# Mutating a minibinder against purine-nucleoside phosphorylase

The target was purine-nucleoside phosphorylase from Hydrogenedentes bacterium.

Target sequence: MANITLCIITGSGINLKGALDLYFSEEPFSNLFPTFKCDVKGHEYKVIKGLIGNIPTILCSGRIHAYEGFKWEDFRKFLETFKELDVTHILSLNAVGSLNYKLRVPSFSLVEEITPIHYIKFPLNNNLKPNWQIVTNLPKVKYIWVTGPSYETKSELRLFRQLGGDVIGMSGAPELYWAIQLGYKIAMFSCITNYCFNDFPLTHDEVVRNASEATREFTPHLREIIINLSQI

Starting minibinder: MDNEFFYALIGIILRSSGKGLSDEELYEQLSKQIKKLPDVKDLSYEDFKKFFEKEYDIEISDEDLKDYFERAKKIYKEVKQ

Co-folded model of the target and the binder:
Amino acid sequence: MANITLCIITGSGINLKGALDLYFSEEPFSNLFPTFKCDVKGHEYKVIKGLIGNIPTILCSGRIHAYEGFKWEDFRKFLETFKELDVTHILSLNAVGSLNYKLRVPSFSLVEEITPIHYIKFPLNNNLKPNWQIVTNLPKVKYIWVTGPSYETKSELRLFRQLGGDVIGMSGAPELYWAIQLGYKIAMFSCITNYCFNDFPLTHDEVVRNASEATREFTPHLREIIINLSQI
Amino acid sequence: MDNEFFYALIGIILRSSGKGLSDEELYEQLSKQIKKLPDVKDLSYEDFKKFFEKEYDIEISDEDLKDYFERAKKIYKEVKQ
Repeated sequence: MANITLCIITGSGINLKGALDLYFSEEPFSNLFPTFKCDVKGHEYKVIKGLIGNIPTILCSGRIHAYEGFKWEDFRKFLETFKELDVTHILSLNAVGSLNYKLRVPSFSLVEEITPIHYIKFPLNNNLKPNWQIVTNLPKVKYIWVTGPSYETKSELRLFRQLGGDVIGMSGAPELYWAIQLGYKIAMFSCITNYCFNDFPLTHDEVVRNASEATREFTPHLREIIINLSQI
Repeated sequence: MDNEFFYALIGIILRSSGKGLSDEELYEQLSKQIKKLPDVKDLSYEDFKKFFEKEYDIEISDEDLKDYFERAKKIYKEVKQ
């Protein structure tokens, strides 16, 4: 009855190739997205097909961001492409900074709700919630979405915390919006790589190392979630 | 001072969109966030300008900066009334 094909979208430092039970193929991201000009440092820009358990799985290592100059309809195109691959379920994984010192670094958290804080002309005016309910003992977080690329001021970070945000990132909201509009089941996990209020920001290499460490710890849990999808 | 949160909202708007939002768009973006803020008191352009120049390096005339502040202040009063 339920034919499930899963796409997992990842960015810098989150490598899930080792989560596959079977590997089928790998191709450049640009084969699926020839009109997207993407060069975000740390993104591998590869699409890997295989199985996790009995679930056909596409690992999309790469995405687009508003700060790269992509328009609202580019995000629709990005998500629509997975329909051509019969994708039904999306896991959006992303790296975030924490506004909440009680959240462990590095670690994964389940995104409960996204608050878009942007003033570009995207129709992202309301908070967004994933429509795929995942049962987990991981912390649940409120995600503040900003466009980037500039890092926020300390005053802005204090504002976001006042607004109830736990984490801040630059990738989640357009994916969540379009996935829901296009009829996918979508959930989002955020990898907390740093505290936003630290006096000494992490280097890119440290962020990648933190994401990799968290991913190794998270991978068995993620595999369990995915394998259980085959049980209707 | 709790005014900082409101001033930061204006700063984010200007950093993100510059002068590009209509009054309707500005209301739509600000109204939900304003409801979540502590009450402000004694909002003044001079205090906002000092905050803005300290926190941001954005090329904008004093005339335009003041216009944006007054538009946002009007929205704040409408939402909190």

All structures and outcomes here were computed rather than measured, and real binding may differ.

## Helix 1 and the loop after helix 2

The first step, S16Q, showed essentially unchanged predicted binding. Ser16, on the binder's first helix, rested against target Tyr119, and the longer glutamine did the same. The starting design remained the parent sequence.

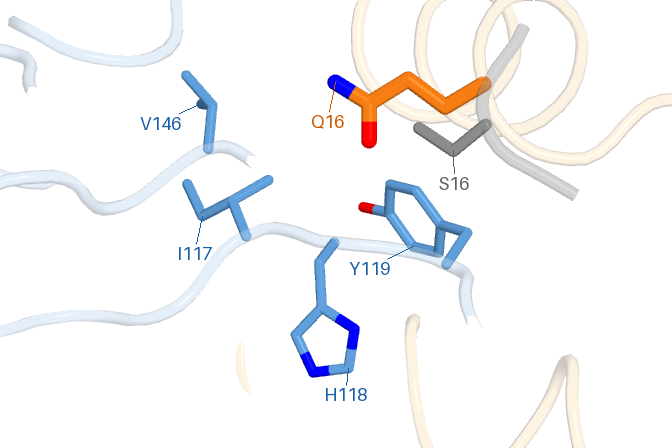
S16Q near target Ile117, His118, Tyr119 and Val146, with the old side chain gray, the new one orange and target residues blue. Here and below, any dashes link polar atoms that lie close in one sampled model; the text goes by what most predictions agree on, which may be fewer bonds.

The L37F variant was expected to bind far less tightly than the parent sequence. Binder Leu37, in the loop after helix 2, only grazed the target helix carrying Leu159 and Leu163. Phenylalanine packed against both, but binder Ala8 and Leu9 lost target Leu159, and binder Phe5 lost target Arg158. The ring probably crowded helix 1 out of position.

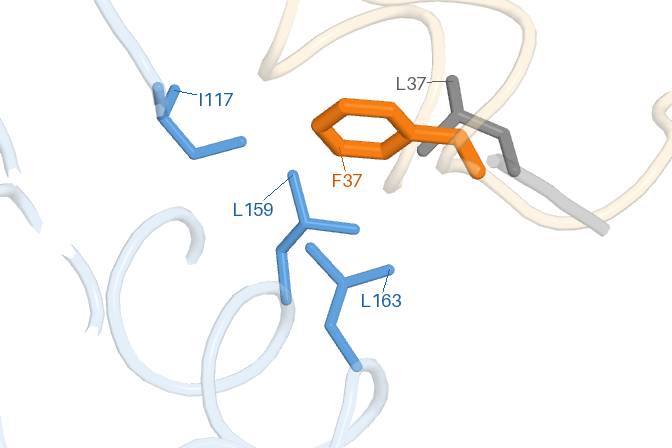
L37F near target Ile117, Leu159 and Leu163, with the old binder overlaid on the new pose.

## Polar contacts from helices 2 and 3

E55P appeared to impair modelled binding severely. Glu55, on binder helix 3, had hydrogen-bonded to target Thr153 and Ser155, whereas proline merely leaned on Thr153. The salt bridge from binder Glu25 to target Lys121 also disappeared. Proline has no polar side chain to replace those bonds and may have strained the helix too.

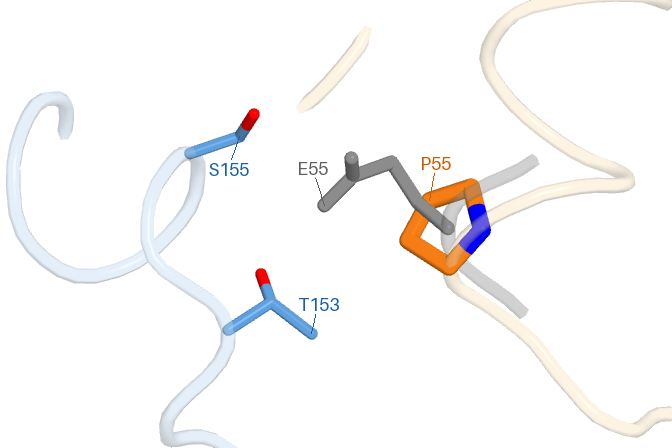
E55P beside target Thr153 and Ser155.

The predicted affinity of K32T came out about even with the parent sequence. Lys32, on binder helix 2, had hydrogen-bonded to target Asn126 and the backbone of Asn125, while the shorter threonine hardly reached Asn125. These bonds apparently contributed little, perhaps because water competes well for such polar groups.

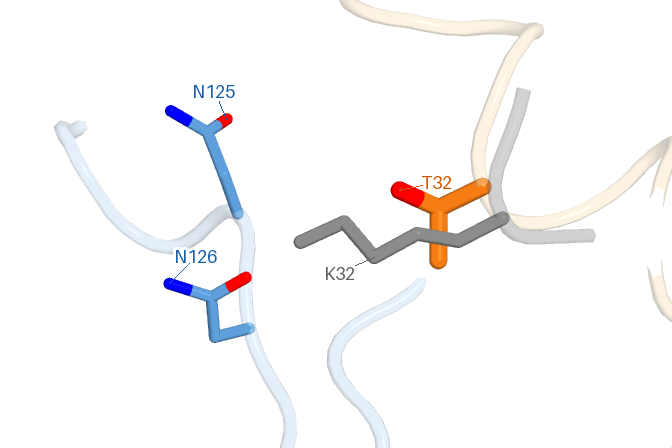
K32T near target Asn125 and Asn126.

The E55Y variant showed poorer predicted binding. Tyrosine lay against target Thr153 and Ser155 and hydrogen-bonded to Arg158, but gave up the glutamate's bonds to the first two. Binder Glu4 also slipped off Ser155. Together with the proline result, this suggested that the two target hydroxyls needed a hydrogen-bonding partner more than a surface to rest on.

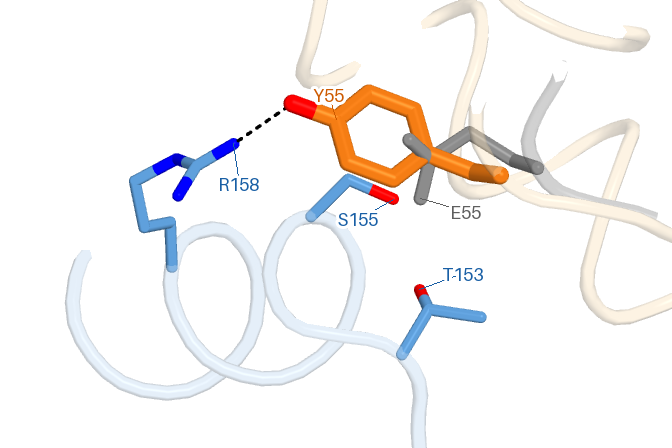
E55Y among target Thr153, Ser155 and Arg158.

## The face of helix 1

The I12S variant was expected to bind more tightly than the parent sequence. Ile12, on binder helix 1, had packed against target Ile117, Tyr119, Glu156 and Phe160. Serine kept only Glu156 but added a hydrogen bond to target His118.

Nearby contacts shifted as well. Binder Ser16 moved from target Tyr119 to His118, binder Glu25 traded its Lys121 salt bridge for contact with Ile120, and binder Glu28 gained a backbone hydrogen bond with Tyr119. Removing the branched isoleucine may have let this target loop settle differently against the binder. I12S became the parent sequence.

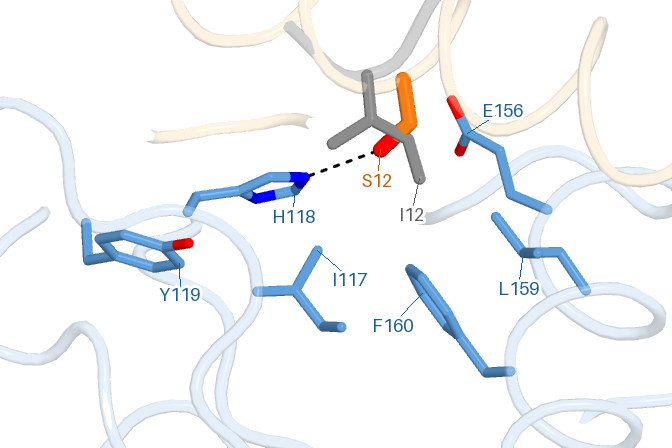
I12S among target Ile117, His118, Tyr119, Glu156, Leu159 and Phe160.

A8G appeared to damage modelled binding heavily. The methyl group of binder Ala8, a turn earlier on helix 1, sat against target Ser155 and Leu159. With glycine, the complex could not be placed reliably, so there were no new contacts to interpret. Lost packing and a more flexible helix were both plausible causes.

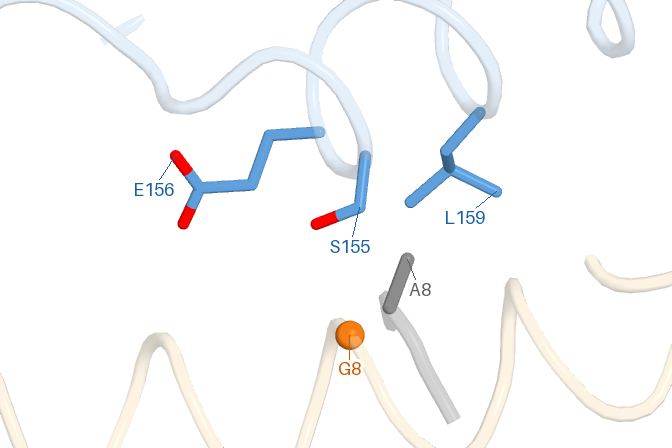
A8G near target Ser155, Glu156 and Leu159.

The predicted affinity of E4K fell behind that of the parent sequence. Glu4, near the start of binder helix 1, formed a salt bridge with target Arg158. Lysine found no stable partner, and binder Glu55 stopped packing against target Ser155. The charge reversal probably cost an attraction and added repulsion from the arginine.

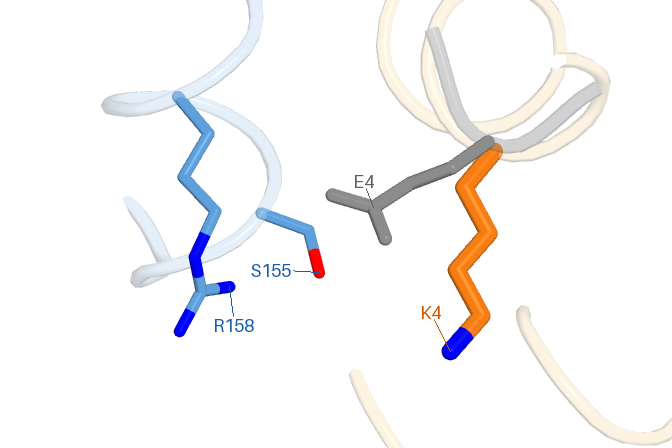
E4K near target Ser155 and Arg158.

## Helix 2 and its neighbors

The next step combined Q29F and Q33Y, and the variant showed better predicted binding. Both positions lie on binder helix 2. Gln29 had touched target Tyr119 and Ile120; phenylalanine kept both, reached Ile117 and made a backbone hydrogen bond with Tyr119. Gln33 had touched only target Leu163, whereas tyrosine also covered Thr115 and Ile117.

Binder Ile13 and Leu37 gained contact with target Ile120 and Leu159, respectively. The two rings likely buried this largely hydrophobic patch better than the glutamines, although their separate contributions were unknown. Both joined Ser12 in the parent sequence.

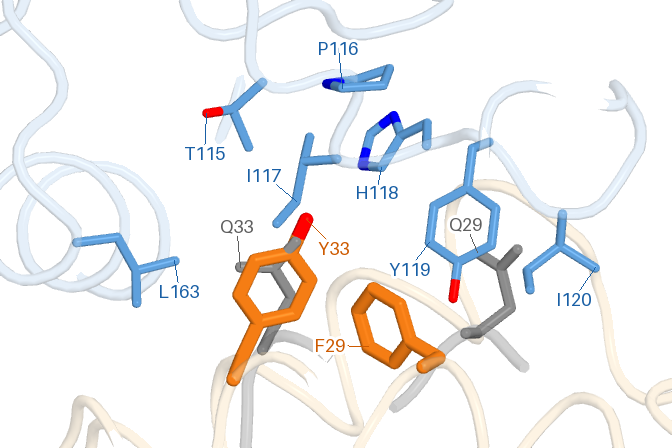
Q29F and Q33Y against target Thr115, Ile117, Tyr119, Ile120 and Leu163.

The variant with S12L and E28D was expected to bind about as well as the parent sequence. Leucine gave up the serine's bond to target His118, kept Glu156 and added Phe160. On binder helix 2, the shorter Asp28 lost the glutamate's bond to target Asn125.

Elsewhere, binder Glu25 regained its salt bridge to target Lys121, while binder Ile13 and Leu21 left Ile120. Gains and losses may have cancelled, so a hydrophobic residue at position 12 was not necessarily a liability. Neither mutation was kept.

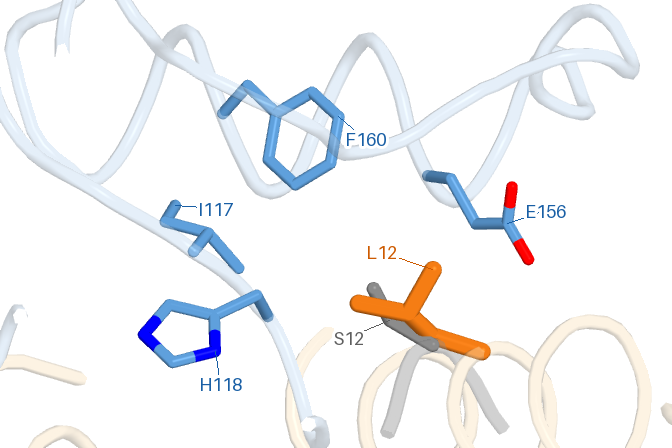
S12L among target Ile117, His118, Glu156 and Phe160.

E4S with Y33Q appeared to impair modelled binding. Ser4 lost the glutamate's salt bridge to target Arg158 and its contact with Ser155. Gln33 lost target Ile117 and only brushed Thr115 and Leu163. Either change could have been responsible, since each removed an interaction associated with better predictions in earlier steps.

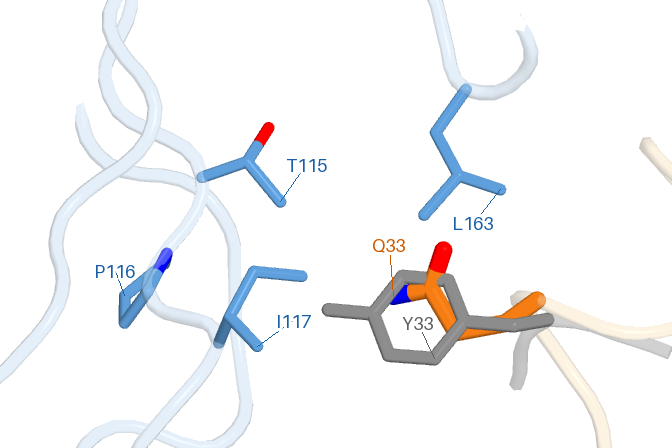
Y33Q near target Thr115, Pro116, Ile117 and Leu163.

## Helix 3 and the following loop

With F51Y and Y56R, predicted affinity came out behind the parent sequence. On binder helix 3, Tyr51 met target Ser155 just as phenylalanine had. In the following loop, Tyr56 had rested on target Thr153 and Glu156 and hydrogen-bonded to the latter. Arginine scarcely reached Thr153 and formed no salt bridge with Glu156, despite its complementary charge.

Binder Arg15 also lost its bond to target Ser150, and binder Glu55 loosened its hold on Ser155. The contacts pointed toward Y56R, but it was not tested alone.

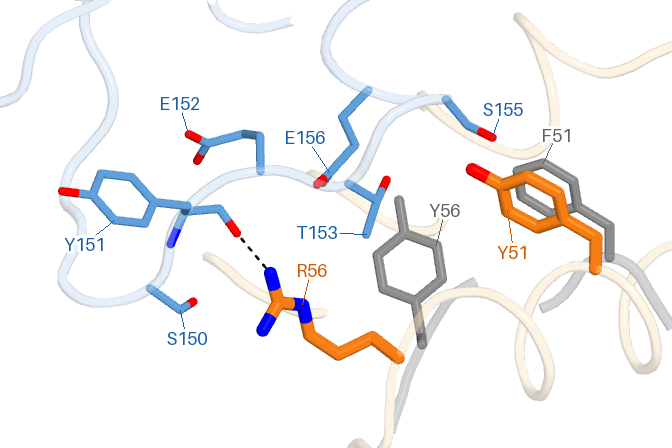
F51Y and Y56R near target Ser150, Thr153, Ser155 and Glu156.

## Around the target's Leu159 and Leu163

The variant carrying L9M and K36I showed much poorer predicted binding. Met9, on binder helix 1, still met target Leu159, and Ile36, on helix 2, still met Leu163. Farther away, binder Ile13 and Leu21 lost target Ile120. These modest changes did not explain so large a drop.

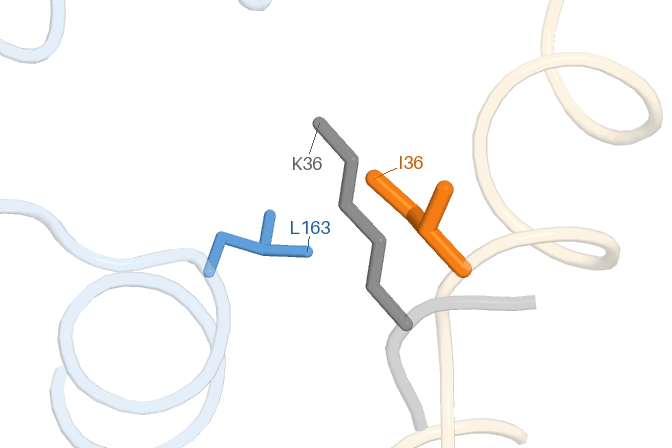
K36I beside target Leu163.

The variant with K32E and L37M was expected to bind far less tightly than the parent sequence. Binder Lys32 had lain against target Tyr119 and bonded to the Asn125 backbone, while glutamate only skimmed Asn125. Met37 kept neither of the leucine's contacts with target Leu159 and Leu163. The earlier tolerance of Thr32 and sensitivity to Phe37 cast suspicion on position 37, though the charge reversal could also have mattered.

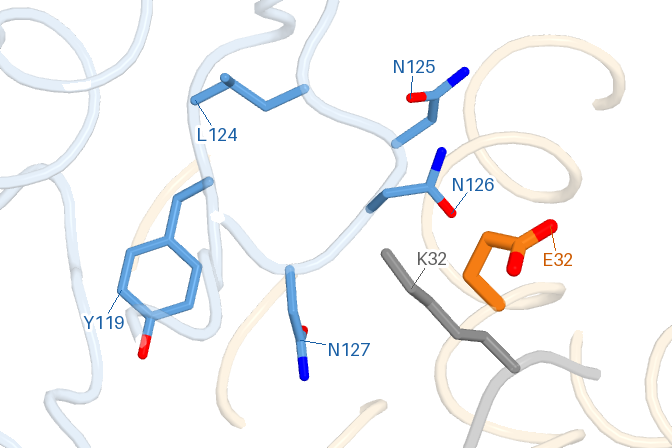
K32E near target Tyr119, Leu124, Asn125, Asn126 and Asn127.

## Along helix 1

F5D appeared to weaken modelled binding. The ring of binder Phe5 spread across target Arg158, Leu159 and Gln162, all of which aspartate only just reached. Broad nonpolar coverage seemed more useful here than a short acidic side chain, even beside an arginine.

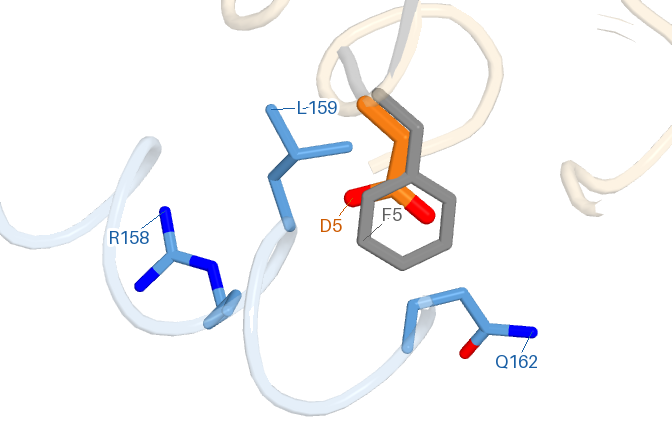
F5D beside target Arg158, Leu159 and Gln162.

The predicted affinity of S17Q came out roughly level with the parent sequence. Binder Ser17 had only glancing contact with target Ile120 and Lys121. Glutamine added similarly faint contact with His118 and Thr147, while binder Ile13 lost Ile120. The position seemed peripheral, and serine was retained.

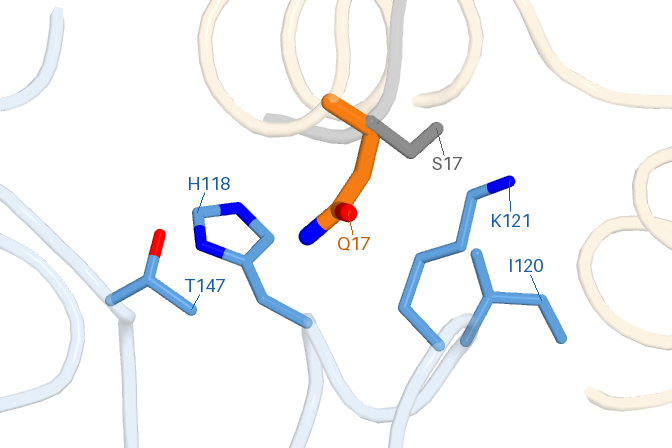
S17Q near target His118, Ile120, Lys121 and Thr147.

## What the predictions favored

The best design carried I12S, Q29F and Q33Y. It had a confidently modelled interface and was predicted to bind far better than the starting design.

Final sequence: MDNEFFYALIGSILRSSGKGLSDEELYEFLSKYIKKLPDVKDLSYEDFKKFFEKEYDIEISDEDLKDYFERAKKIYKEVKQ

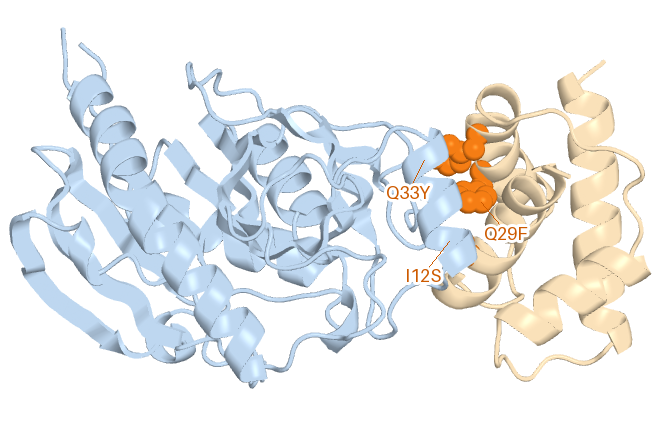
The final complex, with the target pale blue, the binder pale orange and the side chains that differ from the start as orange spheres.

The predictions favored closely fitted nonpolar packing around target Leu159 and Leu163, including the ring of binder Phe5, the small Ala8 and leucine at position 37. They also favored the aromatic pair Phe29 and Tyr33 over the target surface from Thr115 to Ile120. At binder position 12, a serine bonded to target His118 was preferred to isoleucine, although leucine was tolerated alongside Asp28.

The favored polar contacts were binder Glu4 with target Arg158, binder Glu55 with target Ser155 and, less certainly, binder Tyr56 with target Glu156. Binder positions 16, 17 and 32 each accepted another polar residue without a predicted gain.

The changes to avoid, by these predictions, were lysine at binder position 4, aspartate at 5, glycine at 8, phenylalanine at 37, and proline or tyrosine at 55. The pairs L9M with K36I and K32E with L37M were also strongly disfavored.